The binder covered a surface of small ribosomal subunit protein eS24 formed mainly by β-strands, together with adjoining loops and a few helical residues. Aromatic and aliphatic side chains lay there among arginines and other polar groups. Every structure and binding outcome described here came from computational prediction, and none was measured.

Target sequence: QADSVATVRTRKFLTNRLLCRKQMVVDVLHPGRSTVPKTEIRDKLASMYKTTSDVVFCFGFRTQFQGGKTTGFALIYDTLDVAKKFEPKYRLARHGLVTLTKSSKKQRKERKNRQKKVRGTKKAKVGAASG

Starting sequence of the 71-residue minibinder: GLERKLRLLRTAISILRQFYDMVMSVIRDGEEAAARGEVSEEQAAENEEDRRELFAFLRRQARNMLRVALQ

In silico complex, binder last:
């Protein structure tokens, strides 16, 4: 069933060699269709650039012309390991790549206090004793 | 060492300028849609939050690239 009339077009393509990814502005033309799922866009981009959707991250999509055109950003990393290195954890969690474990407020405060008091000194002492 | 870091820094600056242009292009397209009156108050608030997130993302990416170039 050819129910997809959405045309995915990329522009302002940029290869970021410092972060090992490709960056682009994505235009999705979907006249007569309301919202195109991000998974569909990721799949189309993965097919266009011969990669997997796991390394394709889309965000910042805004629908314009009352649902006729959607514009946003896409990042296509060279490998999943690089994506995990540079993407913020909340986006990785949204994609199911990472599970966020939240510390309690009390544990977080205590951990900061210990690090603040013994941050460099404890590390240096442990290093010297081990040497 | 220093010569390589300067080359990487120039590359990072070039990429950041192009990335900034990409972000501004998307924001401009969204502003054109708002100018056409096709944006509700709720959608406008979401657009403003998205704009802030885009700039926060740009700043984070700049920091990441500078860190890599200077390490």
């Amino acid at each position: 069933q050819a129910d997809s009339v959405a045309t995915v077009r990329t522009r302002k393509f940029l290869t970021n060699r410092l972060l090992c990814r490709k960056q682009m502005v994505v235009d999705v033309l979907h006249p007569g269709r309301s919202t195109v799922p991000k998974t569909e866009i990721r799949d189309k981009l993965a097919s266009m650039y011969k990669t997997t959707s796991d390394v394709v991250f889309c965000f910042g999509f805004r629908t314009q012309f009352q649902g006729g055109k959607t514009t946003g950003f896409a990042l296509i990393y060279d490998t999943l390991d690089v994506a995990k290195k540079f993407e913020p954890k909340y986006r990785l969690a949204r994609h199911g790549l990472v599970t966020l474990t939240k510390s309690s407020k009390k544990q977080r405060k205590e951990r900061k206090n210990r690090q603040k008091k013994v941050r460099g000194t404890k590390k240096a002492k442990v290093g010297a004793a081990s040497g | 060492g220093l010569e390589r870091k300067l080359r990487l820094l120039r590359t990072a600056i070039s990429i950041l300028r192009q990335f900034y242009d990409m972000v501004m292009s998307v924001i401009r397209d969204g502003e054109e849609a708002a100018a056409r009156g096709e944006v509700s108050e709720e959608q406008a608030a979401e657009n403003e939050e998205d704009r802030r997130e885009l700039f926060a993302f740009l700043r984070r990416q700049a920091r990441n690239m500078l860190r890599v170039a200077l390490q």

Two binder helices faced the target. On helix 1, I15 and Q18 lay against the target's L14–L18 stretch, M22, V23 and V26 gathered around target F73, and D29 formed a salt bridge with target R11. On helix 2, L54 and F57 shared target F59, Q61 hydrogen-bonded to target R21, and M65 rested on target L18 and L19. Each variant was made from and compared with the best design up to that point, called the parent.

When V26I+G30A+Q61N was introduced into the binder, predicted binding stayed about the same. On helix 1, I26 kept target T71 and F73 but exchanged V25 for R62, which the new methyl group of A30 also reached. On helix 2, the shorter N61 still hydrogen-bonded to target R21 but no longer packed against it. These gains and losses may have cancelled, and the starting design remained the parent.

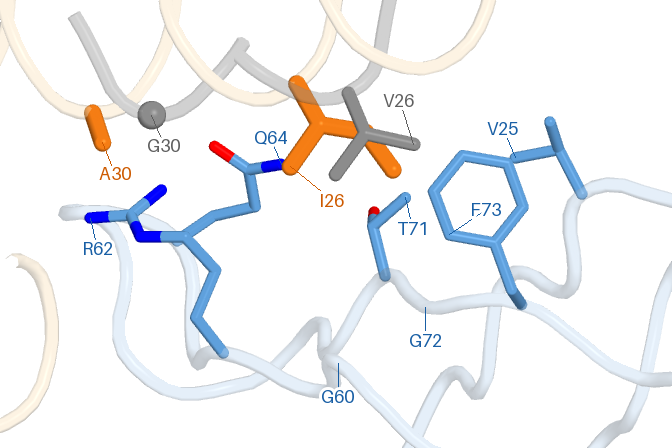
V26I and G30A near target V25, R62, T71 and F73, with old side chains in gray, new ones in orange and target residues in blue. Dashes in these pictures mark polar contacts in a single prediction; a bond that most other predictions lack is treated as absent in the text.

When we introduced R36W+E53V+V68F, the prediction was looser binding. In the parent, R36 on helix 1 had no consistent partner, while on helix 2, E53 grazed target Y90 and V68 grazed target L18, L19 and F86. The variant could not be placed reliably on the target, so its contacts offered no explanation.

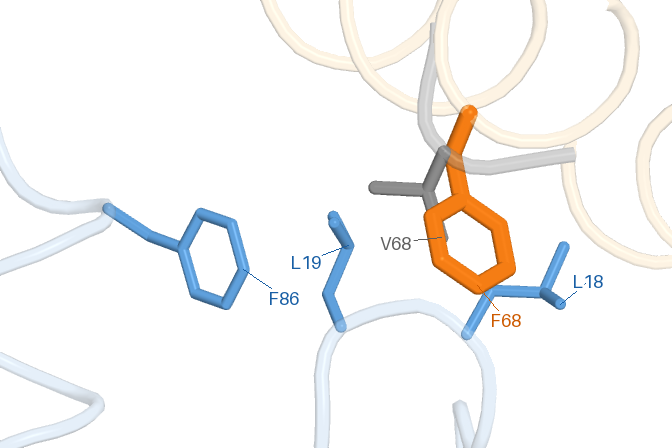
V68F beside target L18, L19 and F86.

Relative to the parent, V23K+N47Y+R67D gave an equivalent binder in the model. K23 gave up the valine's contact with target F73, Y47 leaned on target R62 in place of a backbone hydrogen bond, and position 67 stayed out of the interface. The binder shifted, bringing its F19 and F57 onto target F73, which may have offset the lost packing. The replacements were not kept.

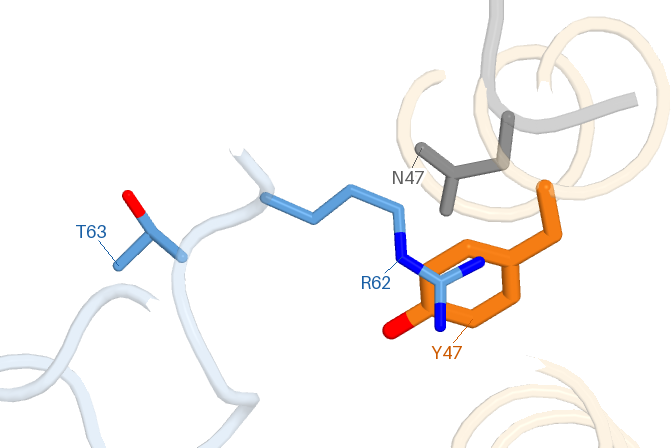
N47Y with target R62 and T63.

Introducing N47Q+D50A into the binder was predicted to improve binding, and this variant became the parent. Both positions lay on helix 2, facing the target loop around R62. D50 had only brushed that arginine, whereas A50 fitted against both it and target G60. Q47 packed against R62 in place of the earlier hydrogen bond, and binder V26 gained a backbone hydrogen bond to the same residue. A small, helix-favoring alanine plausibly allowed a close approach without burying a charge, although neither replacement was tested alone.

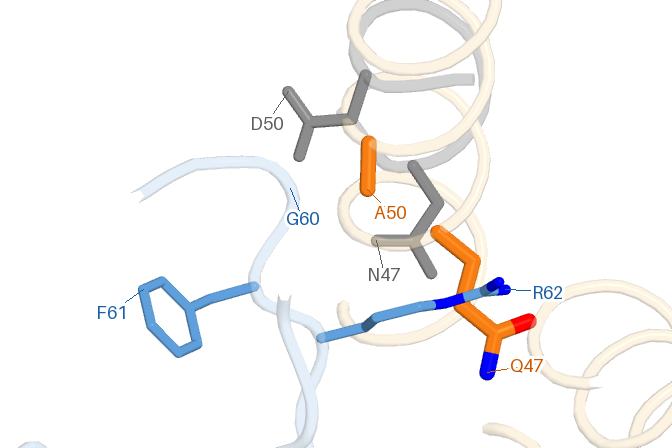
D50A and N47Q opposite target G60, F61 and R62.

With Q61N+N64D, we saw looser binding in the prediction. In the new parent, Q61 hydrogen-bonded to target N16, R21 and Q23, but N61 reached only R21. D64 kept the asparagine's contacts with target L19 and F86, now placing a charge against nonpolar groups. Either effect could have contributed. Q61N may have been tolerated earlier because the starting design had only the R21 bond to preserve.

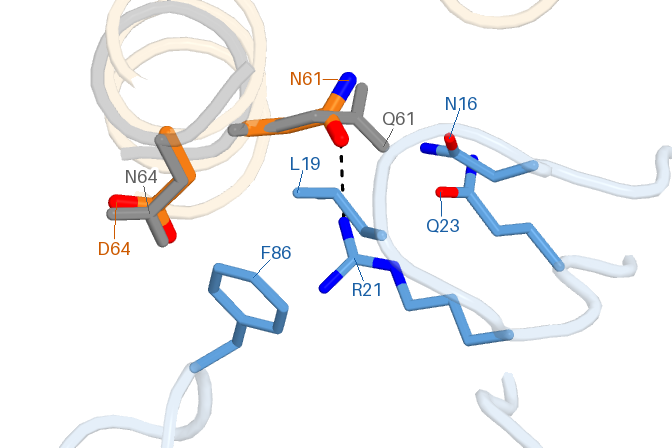
Q61N and N64D among target N16, L19, R21, Q23 and F86.

Compared with the parent, L8V+V68A made a far poorer predicted binder. V8, early in helix 1, still touched target L18, but A68, late in helix 2, no longer reached target F86. Binder Q61 also lost its hydrogen bonds to target N16 and Q23. Trimming both hydrophobic side chains may have unsettled this end of the helix pair, despite some new packing elsewhere.

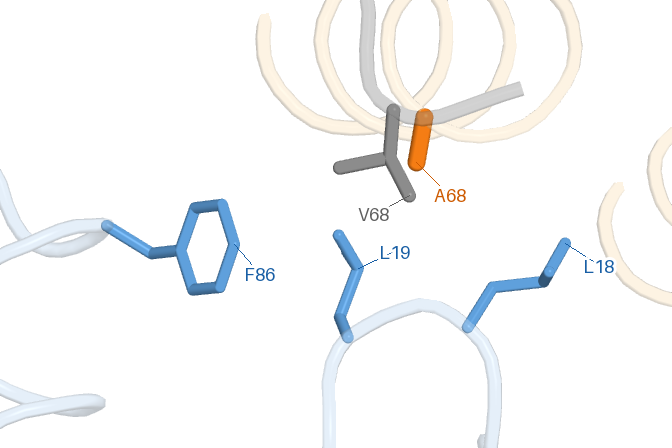
V68A near target L18, L19 and F86.

When E38M+E53W+Q61R was introduced, computed binding weakened sharply. In the parent, E38 in the binder's loop lay against target F65, and Q61 held its hydrogen-bond network. E53 packed against target F59, bonded to the G60 backbone and paired with R91. No reliable arrangement emerged for the variant, leaving the cause uncertain, but tryptophan could not supply that salt bridge, and R61 would probably have brought a positive charge near target R21.

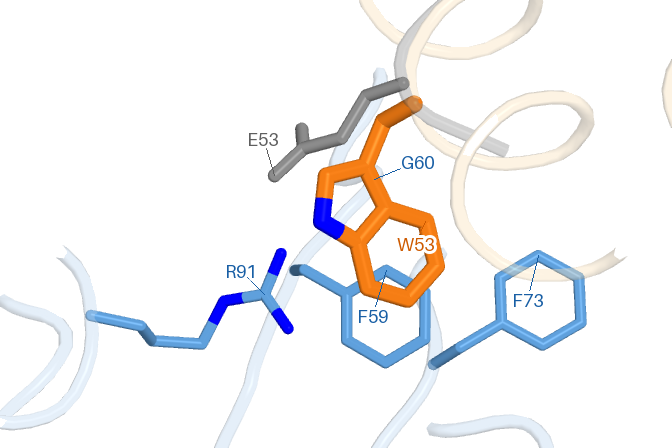
E53W near target F59, G60, F73 and R91, with the variant superimposed on the parent's pose.

When we made L8Y+R60A, the model indicated looser binding. The bulkier Y8 only skimmed target L18, where leucine had packed, and A60 on helix 2 lost the arginine's contact with target P88. Binder Q61 also lost its bond to target N16. New contacts, including a hydrogen bond from binder N64 to the backbone of target F86, apparently did not compensate.

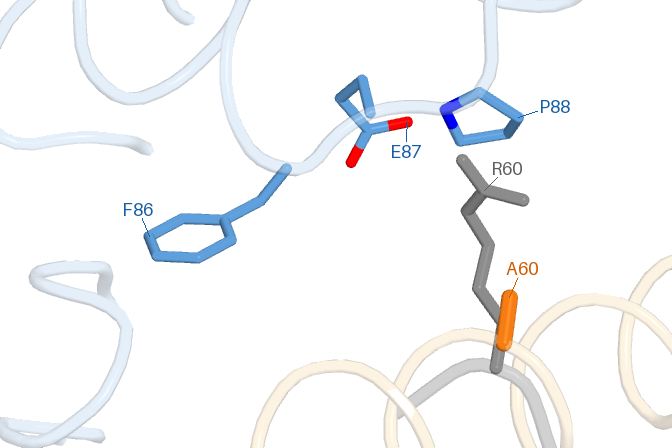
R60A alongside target F86, E87 and P88.

Relative to the parent, A50E+E53A+L54D was predicted to make a poorer binder. All three sat in the middle of helix 2. E50 lost contact with target G60, and A53 gave up all of the glutamate's interactions. D54 formed a salt bridge with target R62 and still touched F73, but left F59 and G60. The new ion pair probably could not repay the lost contacts and the cost of setting a carboxylate on an aromatic patch.

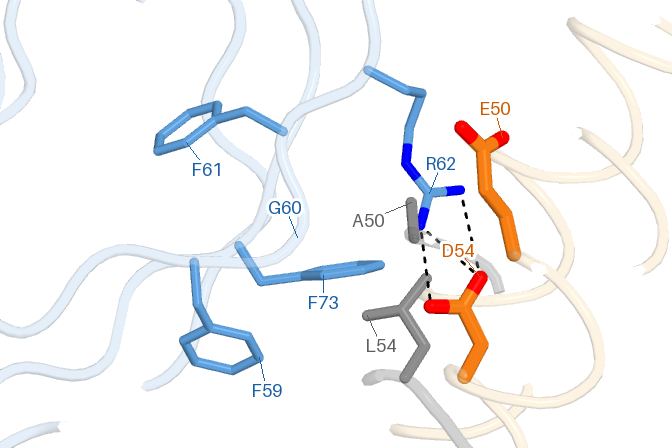
L54D and A50E facing target F59, G60, R62 and F73.

With I27N+L54Y in the binder, modelled binding was essentially unchanged. N27 on helix 1 hydrogen-bonded to target R62, which isoleucine had scarcely reached. Y54 preserved the leucine's packing against target F59, G60 and F73 and added a hydrogen bond to the G60 backbone. Position 54 thus seemed to accept an aromatic ring, but the extra bonds brought no evident gain, and the parent was retained.

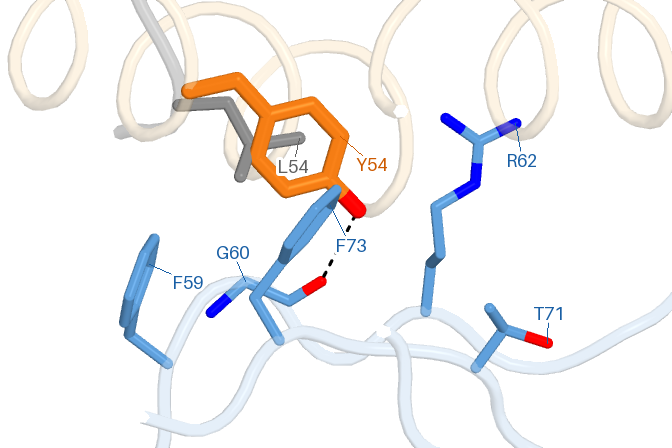
L54Y with target F59, G60 and F73.

On introducing E38Y+F57V+N64I, we obtained looser predicted binding. F57 on helix 2 had spanned target R21, F59 and L75, whereas valine reached only F59. Y38 made little contact with target F65, and binder Q43 lost its packing there too. I64 kept the same target partners as asparagine, L19 and F86, so the other two replacements seemed the likelier causes.

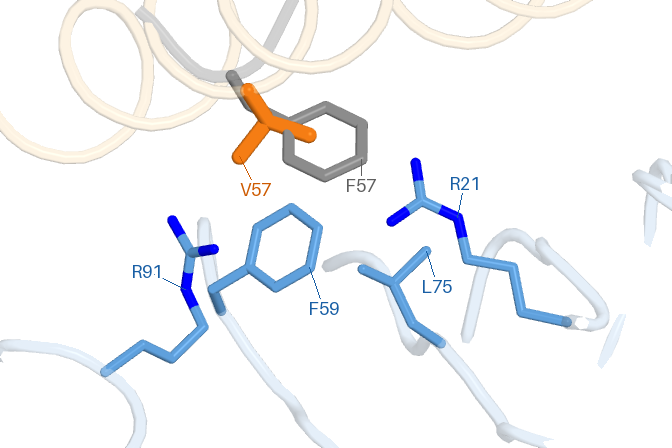
F57V among target R21, F59, L75 and R91.

Against the parent, A12V+E38I+Q61Y produced a much poorer binder in the prediction. Position 12 on helix 1 remained at the fringe of target L18, and I38 still lay against target F65. The clearest change was at Y61, which kept a hydrogen bond to target N16 but traded those to R21 and Q23 for packing against L19 and R21. A large ring may have been a poor fit for this polar site.

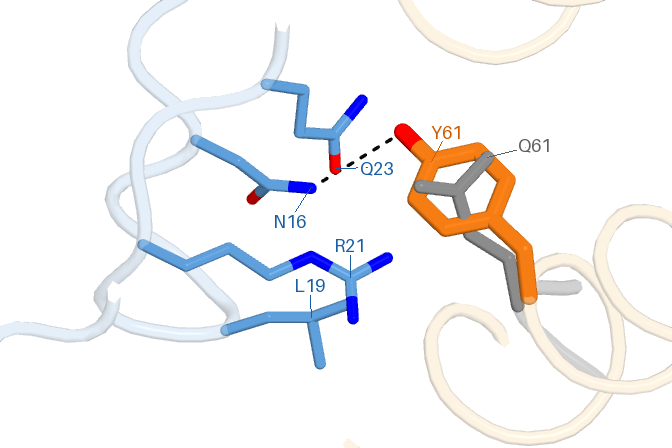
Q61Y near target N16, L19, R21 and Q23.

When F19E+D29P+Q61S was introduced, predicted binding improved greatly, and this variant became the parent. F19 on helix 1 had rested against target Q23 and F73. E19 instead hydrogen-bonded to target N16 and Q23 and formed a salt bridge with R21, while the small S61 kept only the bond to R21. Helix 1 had thus taken over the polar site from helix 2 and supplied a complementary charge, perhaps with serine making room. P29 made only marginal contact with target R62. The separate contributions of the three were not resolved.

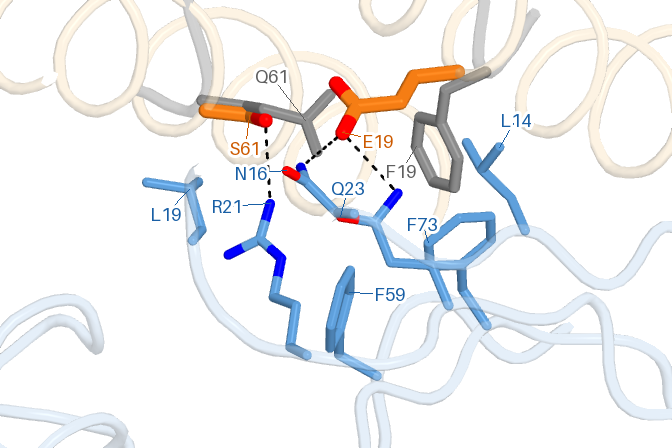
F19E and Q61S around target N16, R21, Q23 and F73.

When we introduced E19W+P29W+E38R, the computed result was far looser binding. W19 packed against target Q23 and F73, as phenylalanine once had, and forfeited the glutamate's hydrogen bonds and salt bridge. W29 reached target Q64, but R38 lost target F65. The result was consistent with an important role for E19, although the other replacements may have shared in the loss.

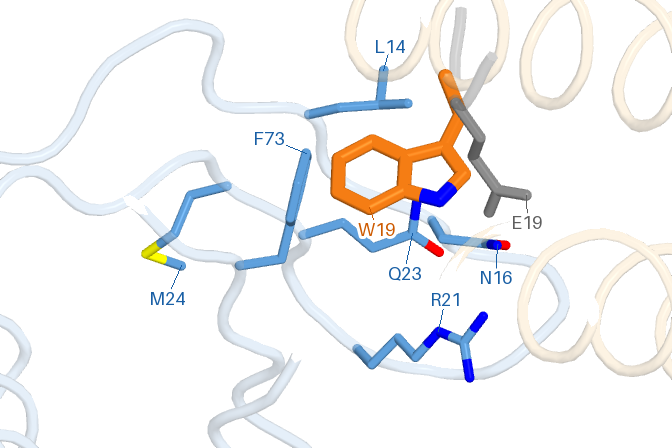
E19W beside target N16, R21, Q23 and F73.

Relative to the parent, Q18H+P29D+F57D made a poorer modelled binder. H18 kept the contact with target L14, and D29 remained peripheral. D57 still touched target F59 but lost F73 and L75, and although it paired with target R91, it also lay near the like-charged E87. Binder R60 came close to target R91, and binder E19 lost its bond to target N16. Reduced hydrophobic packing and charge repulsion probably outweighed the new salt bridge.

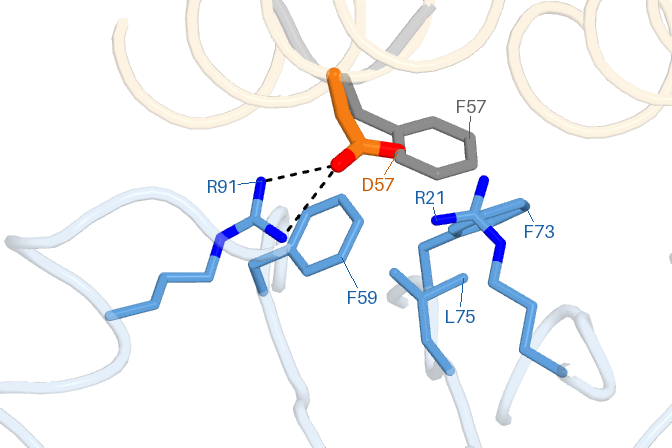
F57D near target F59, F73, L75 and R91, with the parent superimposed on the variant's pose.

Placing Q43M+F57A+M65I in the binder was predicted to weaken binding. Each replacement removed contacts from helix 2. M43 stayed against target F65 but could not make the glutamine's hydrogen bonds to the backbone of target Q64 and F65. A57 lost target F73 and L75, and I65 lost target L18. Binder E19 again lost its bond to target N16, suggesting that the effects extended to helix 1.

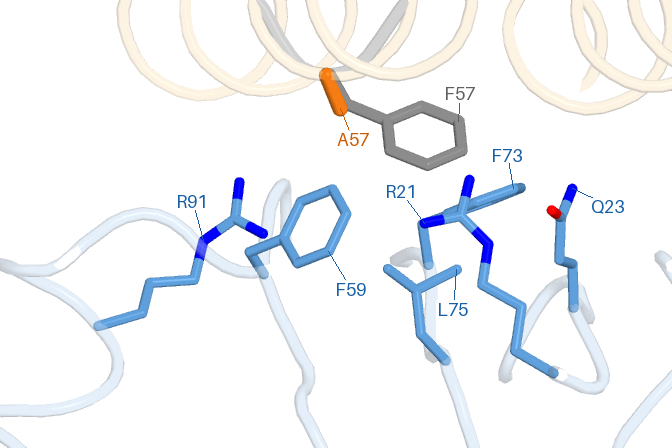
F57A with target F59, F73 and L75.

With L54I+F57S, we saw looser binding in the model. The β-branched I54 kept target G60 and F73 but not F59, while S57 touched F59 alone. Binder V23 and V26 gained contact with target F73, apparently without making up the difference. Every variant that shrank F57 had fared worse, which pointed to a need for its ring, although it was never replaced alone.

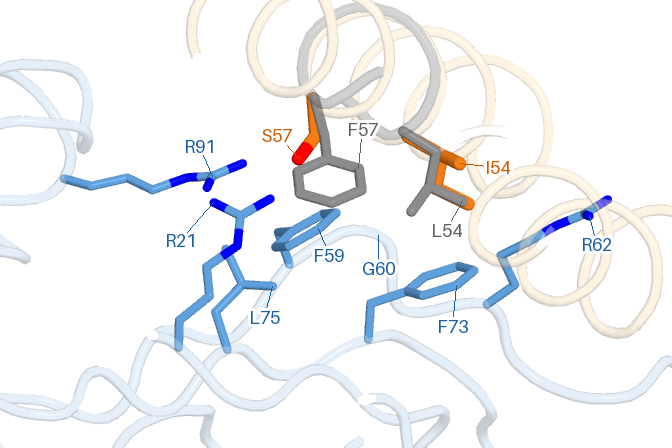
L54I and F57S opposite target F59, G60, F73 and L75.

The best design overall combined N47Q+D50A with F19E+D29P+Q61S. It was predicted to bind far better than the starting design, and its interface was modelled with confidence.

Final sequence: GLERKLRLLRTAISILRQEYDMVMSVIRPGEEAAARGEVSEEQAAEQEEARRELFAFLRRSARNMLRVALQ

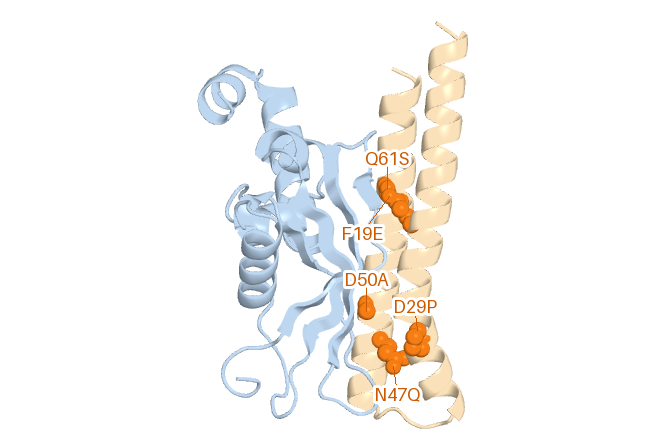
The final complex, with the target in pale blue, the binder in pale orange and side chains that differ from the start as orange spheres.

Taken together, the predictions favored a hydrophobic center flanked by well-matched polar groups. Binder M22 and V26 covered the strands around target V25, while a leucine or tyrosine at 54 and a phenylalanine at 57 covered the patch formed by target F59, F73 and L75. At target N16, R21 and Q23, the preferred combination was glutamate at binder position 19 with a small serine at 61. Along the target's G60–F65 loop, the models favored a small A50, with Q47 packing nearby, Q43, E46 and E53 hydrogen-bonding to the backbone, and E38 resting on the phenylalanine. At the other end, the binder's nonpolar I15, M65 and V68 covered target L18, L19 and F86.

Because replacements always came in groups, the cautions were likewise inferences. The predictions disfavored shrinking F57, putting aspartate at 54, 57 or 64, placing tryptophan at 19 or tyrosine or arginine at 61, removing E38 or E53, and changing the size of L8 or V68. They also gave no advantage to variants that gained a salt bridge at the expense of packing on the target's aromatic patch.